# Designing an antibody Fv against a BolA family transcriptional regulator

The target is a BolA family transcriptional regulator from Gammaproteobacteria, possibly one domain of it: MLDKNIKKILEDNINEAVVEVTGDGSKYTVKIISDVFTGKSKLARHKIIYSYLNKYIQSGEIHALTIISMTKNEISDYS

The starting Fv, numbered sequentially along its heavy (H:) and light (L:) chains, is: VH: QVQLKQSGPGLVQPSQSLSITCTVSGFSLTDYPVHWVRQSPGKGLEWLGVISRSGRSLYNTPFTSRLSINKDNSKSQVFFKMNSLQSNDTAIYYCARAGFIGTLNLQYWGQGTLVTVSA VL: DILLTQSPVILSVSPGERVSFSCRASQSISSSLHWYQQRTNGSPRLLIKYASTLVDGIPSRFSGSGSGTDFTLSINSVESEDIADYYCQQEQQFPLTFGAGTKLELK

Folding the sequences together gives this model.
């Protein structure tokens, strides 16, 4: 499944990332938590994630990509 | 693979304390809170509390005076202690973890610990 | 605390029938509602998260719908392995709360 490949690529390339990928085979949502995003705008974070997935975006295997990127400090300590 | 394994069943005398250890694997306790839920004939599924990623505890209001949840990140262990048990505390006690960081949908559950408080 | 009311208490159906489970919240919880299955002697098993998202590994005959206060879990063709208790749980606020459950049994 492409969702498992996306997860692996992001976890392998983004330090201490925790990633969940959901999708229907063409449209994907990526949730990713990493402290490498600290101090970065949403646009900067999206550019980082796109850079690792560029092959799949250019090939059309990913038709649409929704990105939810956060640091641990942006998430409640209780969740 | 994510696993939560609980210490075994207990027979507890009234007014005594209950201690359960939840040993986790496949994830770090610094990334995920661990929740405690019990299930009894009288009240069904009841959320008891949670220990946070940084080690803070939040308890359901009825249990704040007698419940203590602690952890040791290096041992991958969460410690549940409840004092002053009575017969209506007879239940199966579970530790559980959410499916993903930042969520509270409990995807991974321990096997449960049956606790019987004698009359 | 947010009260979750499940109805009916017991559902009795024949294999292959469609069934629906109801969960009503005492206040709006948006889509912060999850569904669990619990078989005899088993731990709860997460089926549906956020009202309608099927959890990986759960059979596609399970589905969920609703938002706000009224939520439905459906099985479009009941199988014998679906005999279990079903619970809803809200994630809108602490304390987390569960419904009292609906028992599914076969005729």
């Amino acid at each position: 499944m492409l969702d498992k490949n996306i997860k692996k690529i992001l976890e392998d390339n983004i330090n201490e990332a925790v990633v969940e990928v959901t999708g229907d085979g063409s449209k994907y949502t990526v949730k990713i938590i990493s402290d490498v995003f600290t101090g970065k705008s949403k646009l900067a974070r999206h550019k980082i994630i796109y850079s690792y997935l560029n092959k799949y975006i250019q090939s059309g295997e990913i038709h649409a990509l929704t990105i939810i990127s956060m640091t641990k400090n942006e998430i409640s300590d209780y969740s | 693979q994510v696993q939560l394994k609980q210490s075994g069943p207990g027979l507890v005398q009234p007014s005594q304390s209950l201690s359960i250890t939840c040993t986790v694997s496949g994830f770090s306790l610094t990334d995920y809170p661990v929740h405690w839920v019990r299930q009894s004939p009288g009240k069904g599924l009841e959320w008891l509390g949670v220990i946070s990623r940084s080690g803070r505890s939040l308890y359901n209001t009825p249990f704040t005076s007698r419940l203590s949840i602690n952890k040791d990140n290096s041992k991958s262990q969460v410690f549940f202690k409840m004092n002053s048990l009575q017969s209506n505390d007879t239940a199966i006690y579970y530790c559980a973890r959410a499916g993903f960081i930042g969520t509270l949908n409990l995807q991974y559950w321990g096997q449960g610990t049956l606790v019987t408080v004698s009359a | 605390d947010i009260l979750l009311t499940q109805s009916p208490v017991i559902l009795s159906v024949s294999p292959g029938e469609r069934v629906s489970f109801s969960c009503r919240a005492s206040q709006s919880i948006s889509s912060s509602l999850h569904w669990y299955q619990q078989r005899t002697n088993g731990s709860p098993r997460l089926l549906i998260k956020y009202a309608s998202t099927l959890v990986d590994g759960i059979p596609s005959r399970f589905s969920g719908s609703g938002s706000g206060t009224d939520f439905t879990l459906s099985i479009n063709s009941v199988e014998s392995e679906d005999i279990a208790d079903y619970y809803c749980q809200q994630e809108q606020q602490f304390p987390l709360t569960f419904g009292a459950g609906t028992k599914l049994e076969l005729k």

Every structure and effect described here is a computed prediction, with no binding measurements behind it.

## CDR-H3 and the residues around the target's Tyr78

Q: What happens when H:glycine 102 to glutamine, in CDR-H3, is paired with L:phenylalanine 94 to tyrosine, in CDR-L3?

A: Predicted affinity falls sharply, so the starting design remains the running best. Unprefixed residues are the target's: H:Gly102 makes a backbone-to-backbone hydrogen bond with Ser79, and L:Phe94 rests against Tyr78. The variant cannot be placed reliably on the target, so we have no new contacts to read and cannot blame either substitution alone.

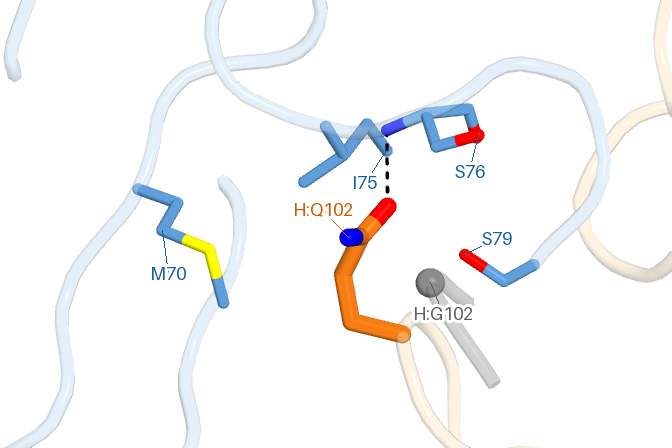
H:glycine 102 to glutamine near Met70, Ile75, Ser76 and Ser79, with the old side chain gray, the new one orange and target residues blue. These views use one predicted model apiece and draw its polar contacts as dashes; the text goes by what most predictions agree on, which may be fewer bonds.

Q: What does H:leucine 58 to tyrosine do in CDR-H2?

A: Predicted affinity holds about level, and the substitution is not kept. Leucine and tyrosine both lie against Tyr78, suggesting that an aromatic ring adds little to what the aliphatic side chain already supplies.

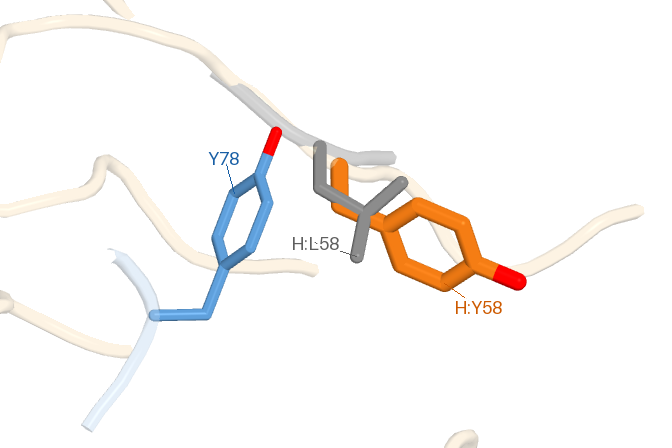
H:leucine 58 to tyrosine beside Tyr78.

Q: How does CDR-H3 respond to H:phenylalanine 100 to tryptophan with H:isoleucine 101 to phenylalanine?

A: Predicted affinity falls, and the pair is dropped. H:Phe100 covers Val18, Val19, Glu20, Lys31 and Ile33 on the target's strands, whereas tryptophan misses Val18 and Ile33. H:Phe101 keeps isoleucine's contacts with those two and adds Ile75. Meanwhile, framework residue H-bond partner chemistry changes on the light chain: L:Lys49 loses its salt bridge with Glu20 and sits near the like-charged Lys31. The reduced packing and poorer charge pairing may outweigh the added contact.

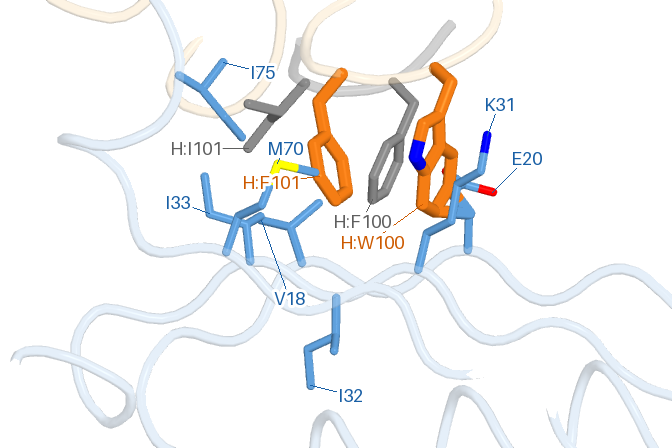
H:phenylalanine 100 to tryptophan and H:isoleucine 101 to phenylalanine among Val18, Glu20, Lys31, Ile33 and Ile75.

Q: In the same loop, what comes of H:isoleucine 101 to tryptophan, H:glycine 102 to glutamine and H:threonine 103 to serine?

A: Predicted affinity rises, and all three enter the running best. H:Trp101 retains Val18 and Ile33 and reaches Ile75. H:Gln102 preserves the backbone bond to Ser79, leans on Met70, and adds hydrogen bonds to Ser79, to the Ser76 backbone and, through its own backbone, to Lys31. Where threonine only grazed Ser79, H:Ser103 bonds to Lys31.

Elsewhere, L:Tyr50 gains contacts with Thr22 and Lys31, and H:Arg53 with Ile75, while H:Asp31 and H:Arg53 both let go of Lys72. Broader nonpolar cover and a richer hydrogen-bond network plausibly explain the gain, but the credit is shared. Notice that H:Gln102 also appeared in the first step: its neighbours may decide how well it fits.

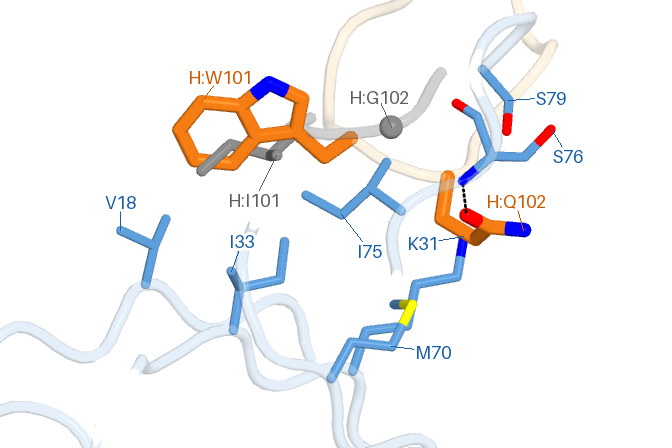
H:isoleucine 101 to tryptophan and H:glycine 102 to glutamine with Val18, Lys31, Ile33, Met70, Ile75, Ser76 and Ser79.

## CDR-L2 and the heavy-chain loops

Q: What follows from L:tyrosine 50 to serine and L:threonine 53 to aspartate in CDR-L2?

A: There is a large fall in predicted affinity, and neither is retained. Both original residues press on Thr22; L:Tyr50 also hydrogen-bonds to Lys31, and L:Thr53 to the Gly23 backbone. No dependable complex emerges for the variant. Serine lacks tyrosine's reach, and aspartate brings negative charge toward a region containing Glu20 and Asp24, so either could be responsible.

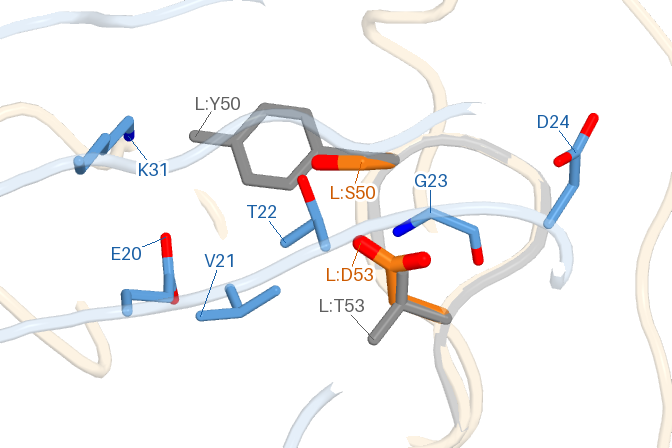
L:tyrosine 50 to serine and L:threonine 53 to aspartate, overlaid on the earlier pose near Glu20, Thr22, Gly23, Asp24 and Lys31.

Q: Suppose we combine H:serine 57 to phenylalanine, in CDR-H2, with H:glutamine 102 to tyrosine and H:serine 103 to asparagine?

A: Predicted affinity falls, leaving the running best as it is. Position 57 goes from brushing Tyr78 to bonding with it through the backbone, and H:Asn103 bonds to Glu20 as well as Lys31. H:Tyr102, however, trades all of glutamine's hydrogen bonds for packing on Lys31, Ile68 and Met70. H:Trp101 gains Lys72 but loses Val18, and H:Leu104 and L:Phe94 leave Ser79 and Tyr78, respectively. The lost glutamine network is a likely cause, though this step does not isolate it.

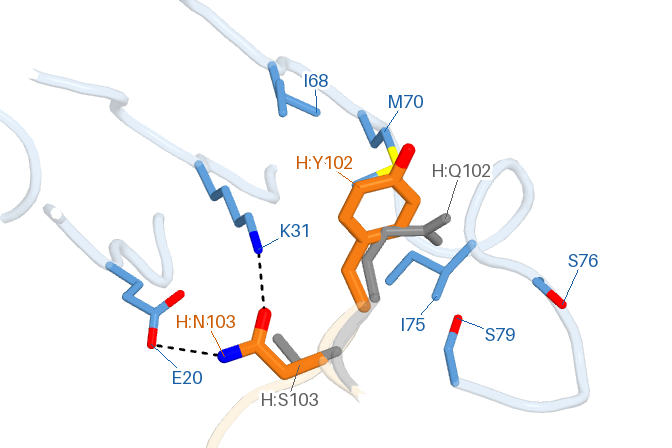
H:glutamine 102 to tyrosine and H:serine 103 to asparagine near Glu20, Lys31, Ile68, Met70, Ser76 and Ser79.

Q: What about H:aspartate 31 to serine, in CDR-H1?

A: Predicted affinity falls steeply, so aspartate stays. Neither side chain has a persistent target contact in this background, and the only loss is the packing of H:Trp101 on Val18. An indirect effect on loop shape or charge is possible, but the contacts do not explain so large a change.

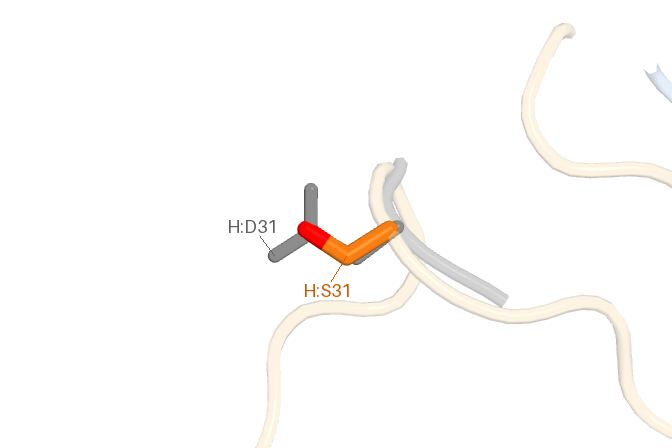
H:aspartate 31 to serine, with no target residue close enough to draw.

## The target's C-terminal loop

Q: How does the design fare with H:arginine 53 to tyrosine, in CDR-H2?

A: The substitution brings a large fall in predicted affinity and is set aside. Arginine packs against Ile75, hydrogen-bonds to the backbones of Ile75 and Ser76, and pairs its own backbone with that of Asp77. Tyrosine touches Ile75 and Asp77 but keeps only the bond to Ile75. H:Trp101 again loses Val18, and the restored salt bridge from H:Asp31 to Lys72 does not compensate. Arginine's several hydrogen-bond donors seem better suited to this exposed backbone than one hydroxyl.

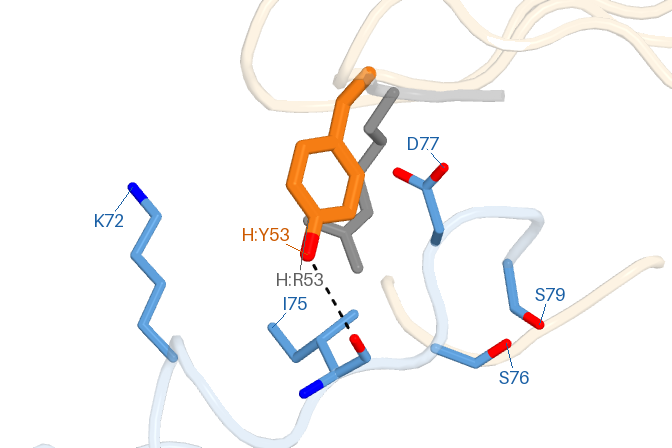
H:arginine 53 to tyrosine beside Lys72, Ile75, Ser76 and Asp77.

Q: What is the effect of H:serine 52 to arginine, H:arginine 53 to threonine and H:serine 57 to glycine together?

A: Predicted affinity falls a long way, and all three are discarded. H:Ser52 bonds to Asp77 and nestles against Asp77 and Tyr78; arginine still touches Asp77 but bonds to the Ser79 backbone instead. H:Thr53 engages Asp77 while giving up Ile75 and Ser76, and H:Gly57 loses serine's faint contact with Tyr78. Among the neighbours, H:Pro33 loses Ser79, H:Val50 loses Tyr78, and H:Ser54 loses a bond to Asp77. Despite a few new CDR-H3 contacts, the pattern suggests a disturbed seat for the target's tail.

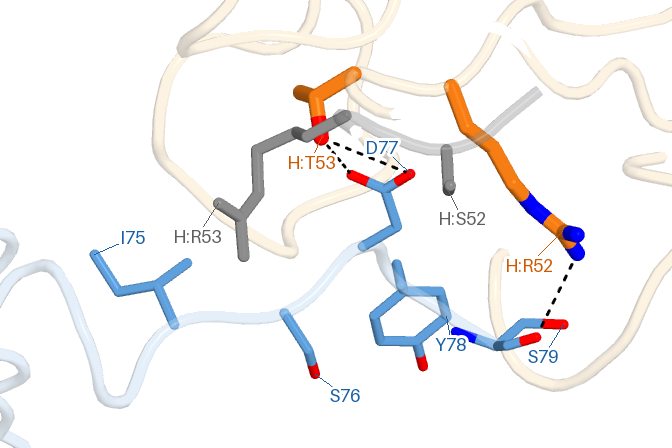
H:serine 52 to arginine and H:arginine 53 to threonine along Ile75, Ser76, Asp77, Tyr78 and Ser79.

Q: Where do H:leucine 104 to asparagine, in CDR-H3, and L:phenylalanine 94 to tyrosine take us?

A: Predicted affinity rises, and the pair joins the running best. Leucine packs against Ser79 and phenylalanine against Tyr78, whereas H:Asn104 only skims those two residues and L:Tyr94 just brushes Tyr78. More polar side chains may suit the surroundings of the target's polar tail, but these lighter contacts do not account for the gain. Both substitutions from the first step are now present, in different company.

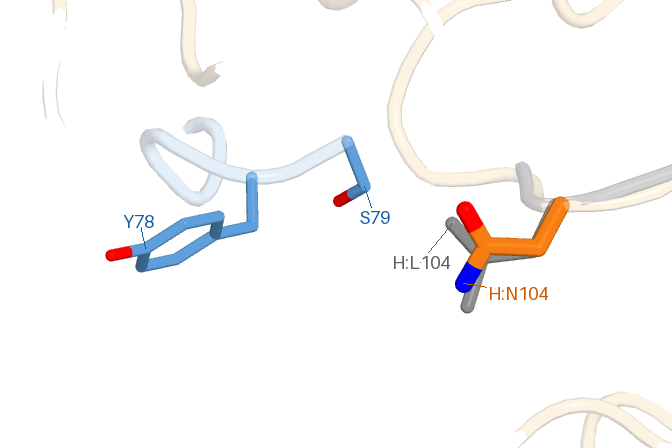
H:leucine 104 to asparagine near Tyr78 and Ser79.

Q: Back in CDR-H2, what results from H:serine 52 to tyrosine with H:arginine 53 to lysine?

A: A steep fall in predicted affinity rules out the pair. The original residues grip the stretch from Ile75 to Tyr78, while the variant yields no trustworthy pose. Tyrosine may crowd the space that serine occupies, and lysine keeps arginine's charge without its broad hydrogen-bonding group.

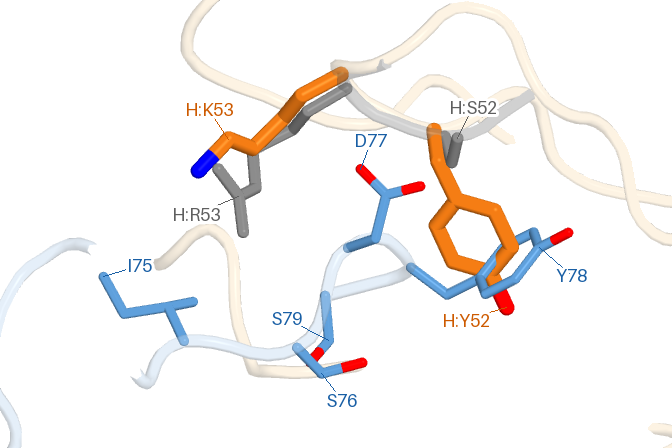
H:serine 52 to tyrosine and H:arginine 53 to lysine, overlaid on the earlier pose beside Ile75, Ser76, Asp77 and Tyr78.

Q: And H:arginine 56 to serine, further along that loop?

A: Predicted affinity is essentially unchanged, and arginine remains. In this model of the running best, it lies against Asp77 and forms a salt bridge with it. Serine touches Tyr78 instead, and the H:Ser57 backbone gains a hydrogen bond to Tyr78. Either the salt bridge contributes little or the new contacts offset its loss.

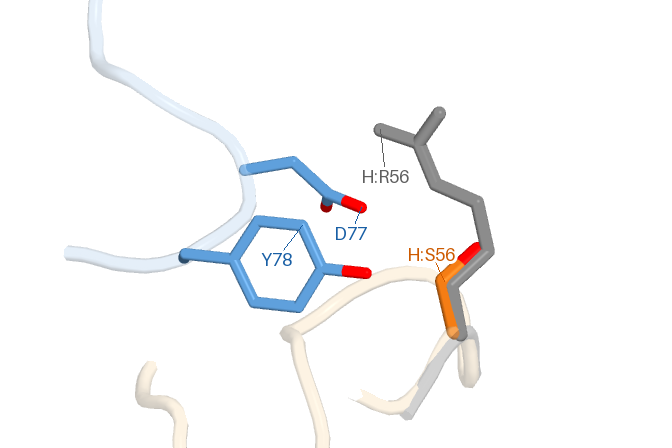
H:arginine 56 to serine near Asp77 and Tyr78.

## In and beside CDR-L2

Q: What does the framework substitution L:lysine 49 to asparagine do?

A: Predicted affinity falls heavily, so lysine is retained. Its salt bridge with Glu20 gives way to a marginal contact from the shorter, neutral asparagine. This single substitution points to an important charge pair, and fits the loss of the same bridge in the third step.

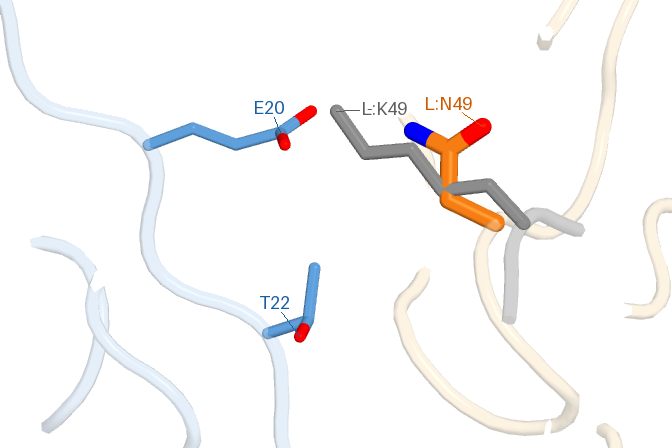
L:lysine 49 to asparagine near Glu20 and Thr22.

Q: How about L:aspartate 56 to tyrosine, in CDR-L2?

A: Here predicted affinity takes a large fall, and the running best stands. Aspartate only grazes Lys4, on a target helix, while tyrosine packs against it; L:Ser52 also loses its contact with Asp24. Negative charge near Lys4 may be worth more than the added packing, or the ring may displace the loop.

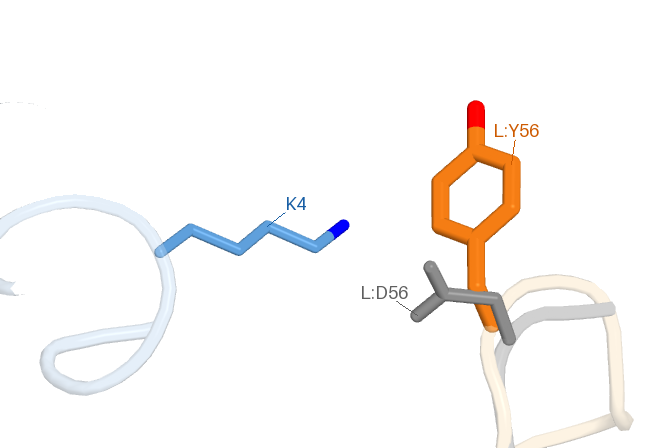
L:aspartate 56 to tyrosine beside Lys4.

## CDR-H1 and the residues facing Asp77 and Tyr78

Q: What happens with H:tyrosine 32 to histidine, in CDR-H1?

A: Predicted affinity rises, and histidine is carried into the running best. Neither ring makes lasting contact with the target, so the contacts offer no explanation. Histidine might help position its neighbour H:Pro33, which meets Tyr78 and Ser79, but that is conjecture.

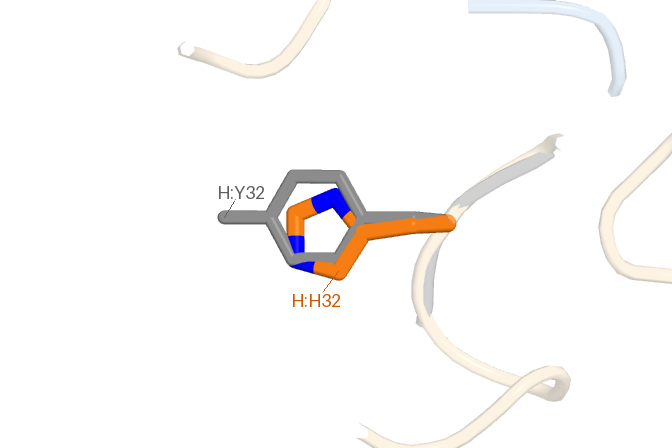
H:tyrosine 32 to histidine, with no target residue near enough to show.

Q: What do we get from H:arginine 56 to tyrosine together with H:leucine 58 to tyrosine?

A: Predicted affinity falls sharply, and neither is adopted. Both original side chains now rest on Tyr78, and the variant has no reliably modelled placement. Earlier designs tolerated H:Tyr58 and H:Ser56 separately, so the trouble may be a ring at position 56, or two rings crowding one target tyrosine.

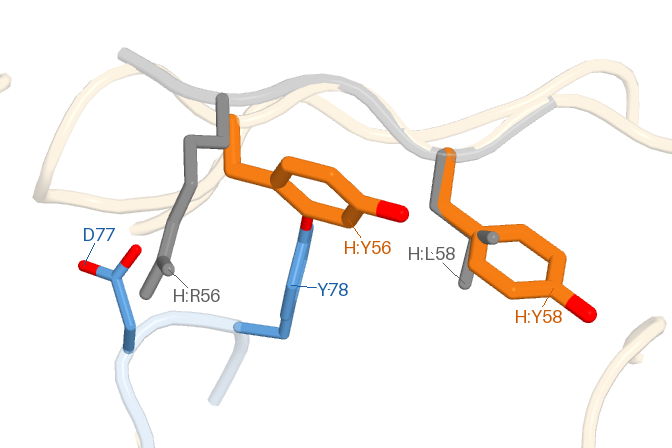
H:arginine 56 to tyrosine and H:leucine 58 to tyrosine, overlaid on the earlier pose near Asp77 and Tyr78.

Q: What follows from H:serine 52 to histidine with L:tyrosine 94 to tryptophan?

A: The fall in predicted affinity is large, and the running best is unchanged. Histidine still touches Asp77 and bonds to its backbone, but loses serine's contact with Tyr78. L:Trp94 lacks even tyrosine's light touch on Tyr78. H:Pro33 and H:Val50 also lose Tyr78, and H:Pro33 loses Ser79. Extra bulk probably unseats the tail, although every larger residue at position 52 has come with other substitutions.

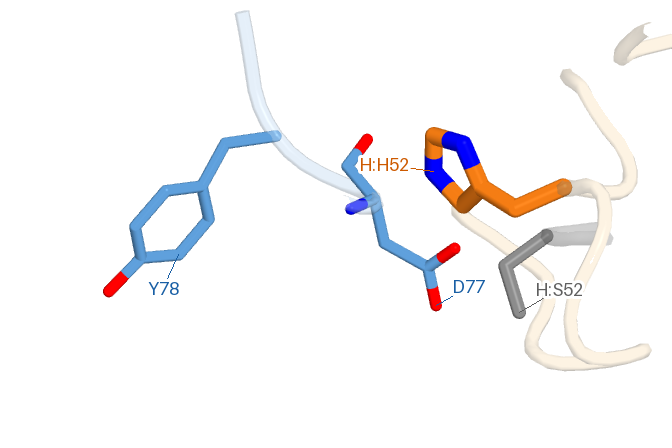
H:serine 52 to histidine beside Asp77 and Tyr78.

## The interface as a whole

The best design overall carries H:His32, H:Trp101, H:Gln102, H:Ser103, H:Asn104 and L:Tyr94. Its interface is modelled with confidence, and its predicted affinity is far above that of the starting design.

Its sequence is: VH: QVQLKQSGPGLVQPSQSLSITCTVSGFSLTDHPVHWVRQSPGKGLEWLGVISRSGRSLYNTPFTSRLSINKDNSKSQVFFKMNSLQSNDTAIYYCARAGFWQSNNLQYWGQGTLVTVSA VL: DILLTQSPVILSVSPGERVSFSCRASQSISSSLHWYQQRTNGSPRLLIKYASTLVDGIPSRFSGSGSGTDFTLSINSVESEDIADYYCQQEQQYPLTFGAGTKLELK

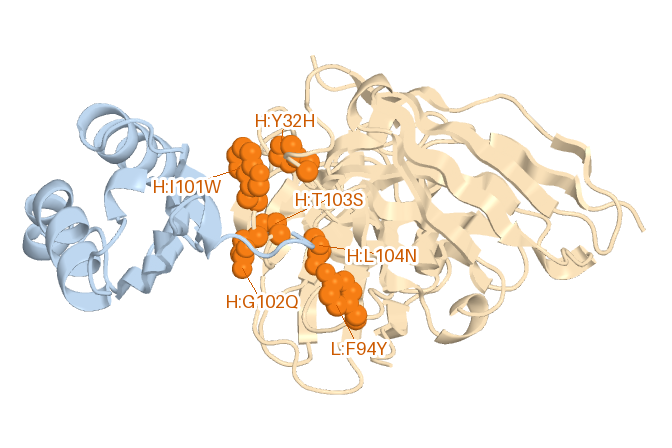
The final complex, with the target pale blue, the binder pale orange and side chains that differ from the start as orange spheres.

So what does this target want from a binder? Along its C-terminal loop, the predictions favor small hydroxyl side chains at H:52 and H:54 for Asp77, and arginine at H:53 for the Ile75 and Ser76 backbone. H:Pro33, H:Val50, H:Arg56 and H:Leu58 surround Tyr78, with some latitude at positions 56 and 58 individually.

Over the strands, they favor aromatic H:Phe100 and H:Trp101 covering Val18 and Ile33, followed by polar H:Gln102 and H:Ser103 bonding to Lys31, with the glutamine also reaching the tail. The light chain should offer a positive L:Lys49 to Glu20, and L:Tyr50 and L:Thr53 to the region around Thr22.

The predictions argue against bulk at H:52, paired rings at H:56 and H:58, and exchanging hydrogen bonds or the Glu20 salt bridge for extra packing. They also favor keeping H:Asp31, H:His32, L:Asp56 and the H:Asn104 and L:Tyr94 pair, even though these residues make little or no direct contact with the target.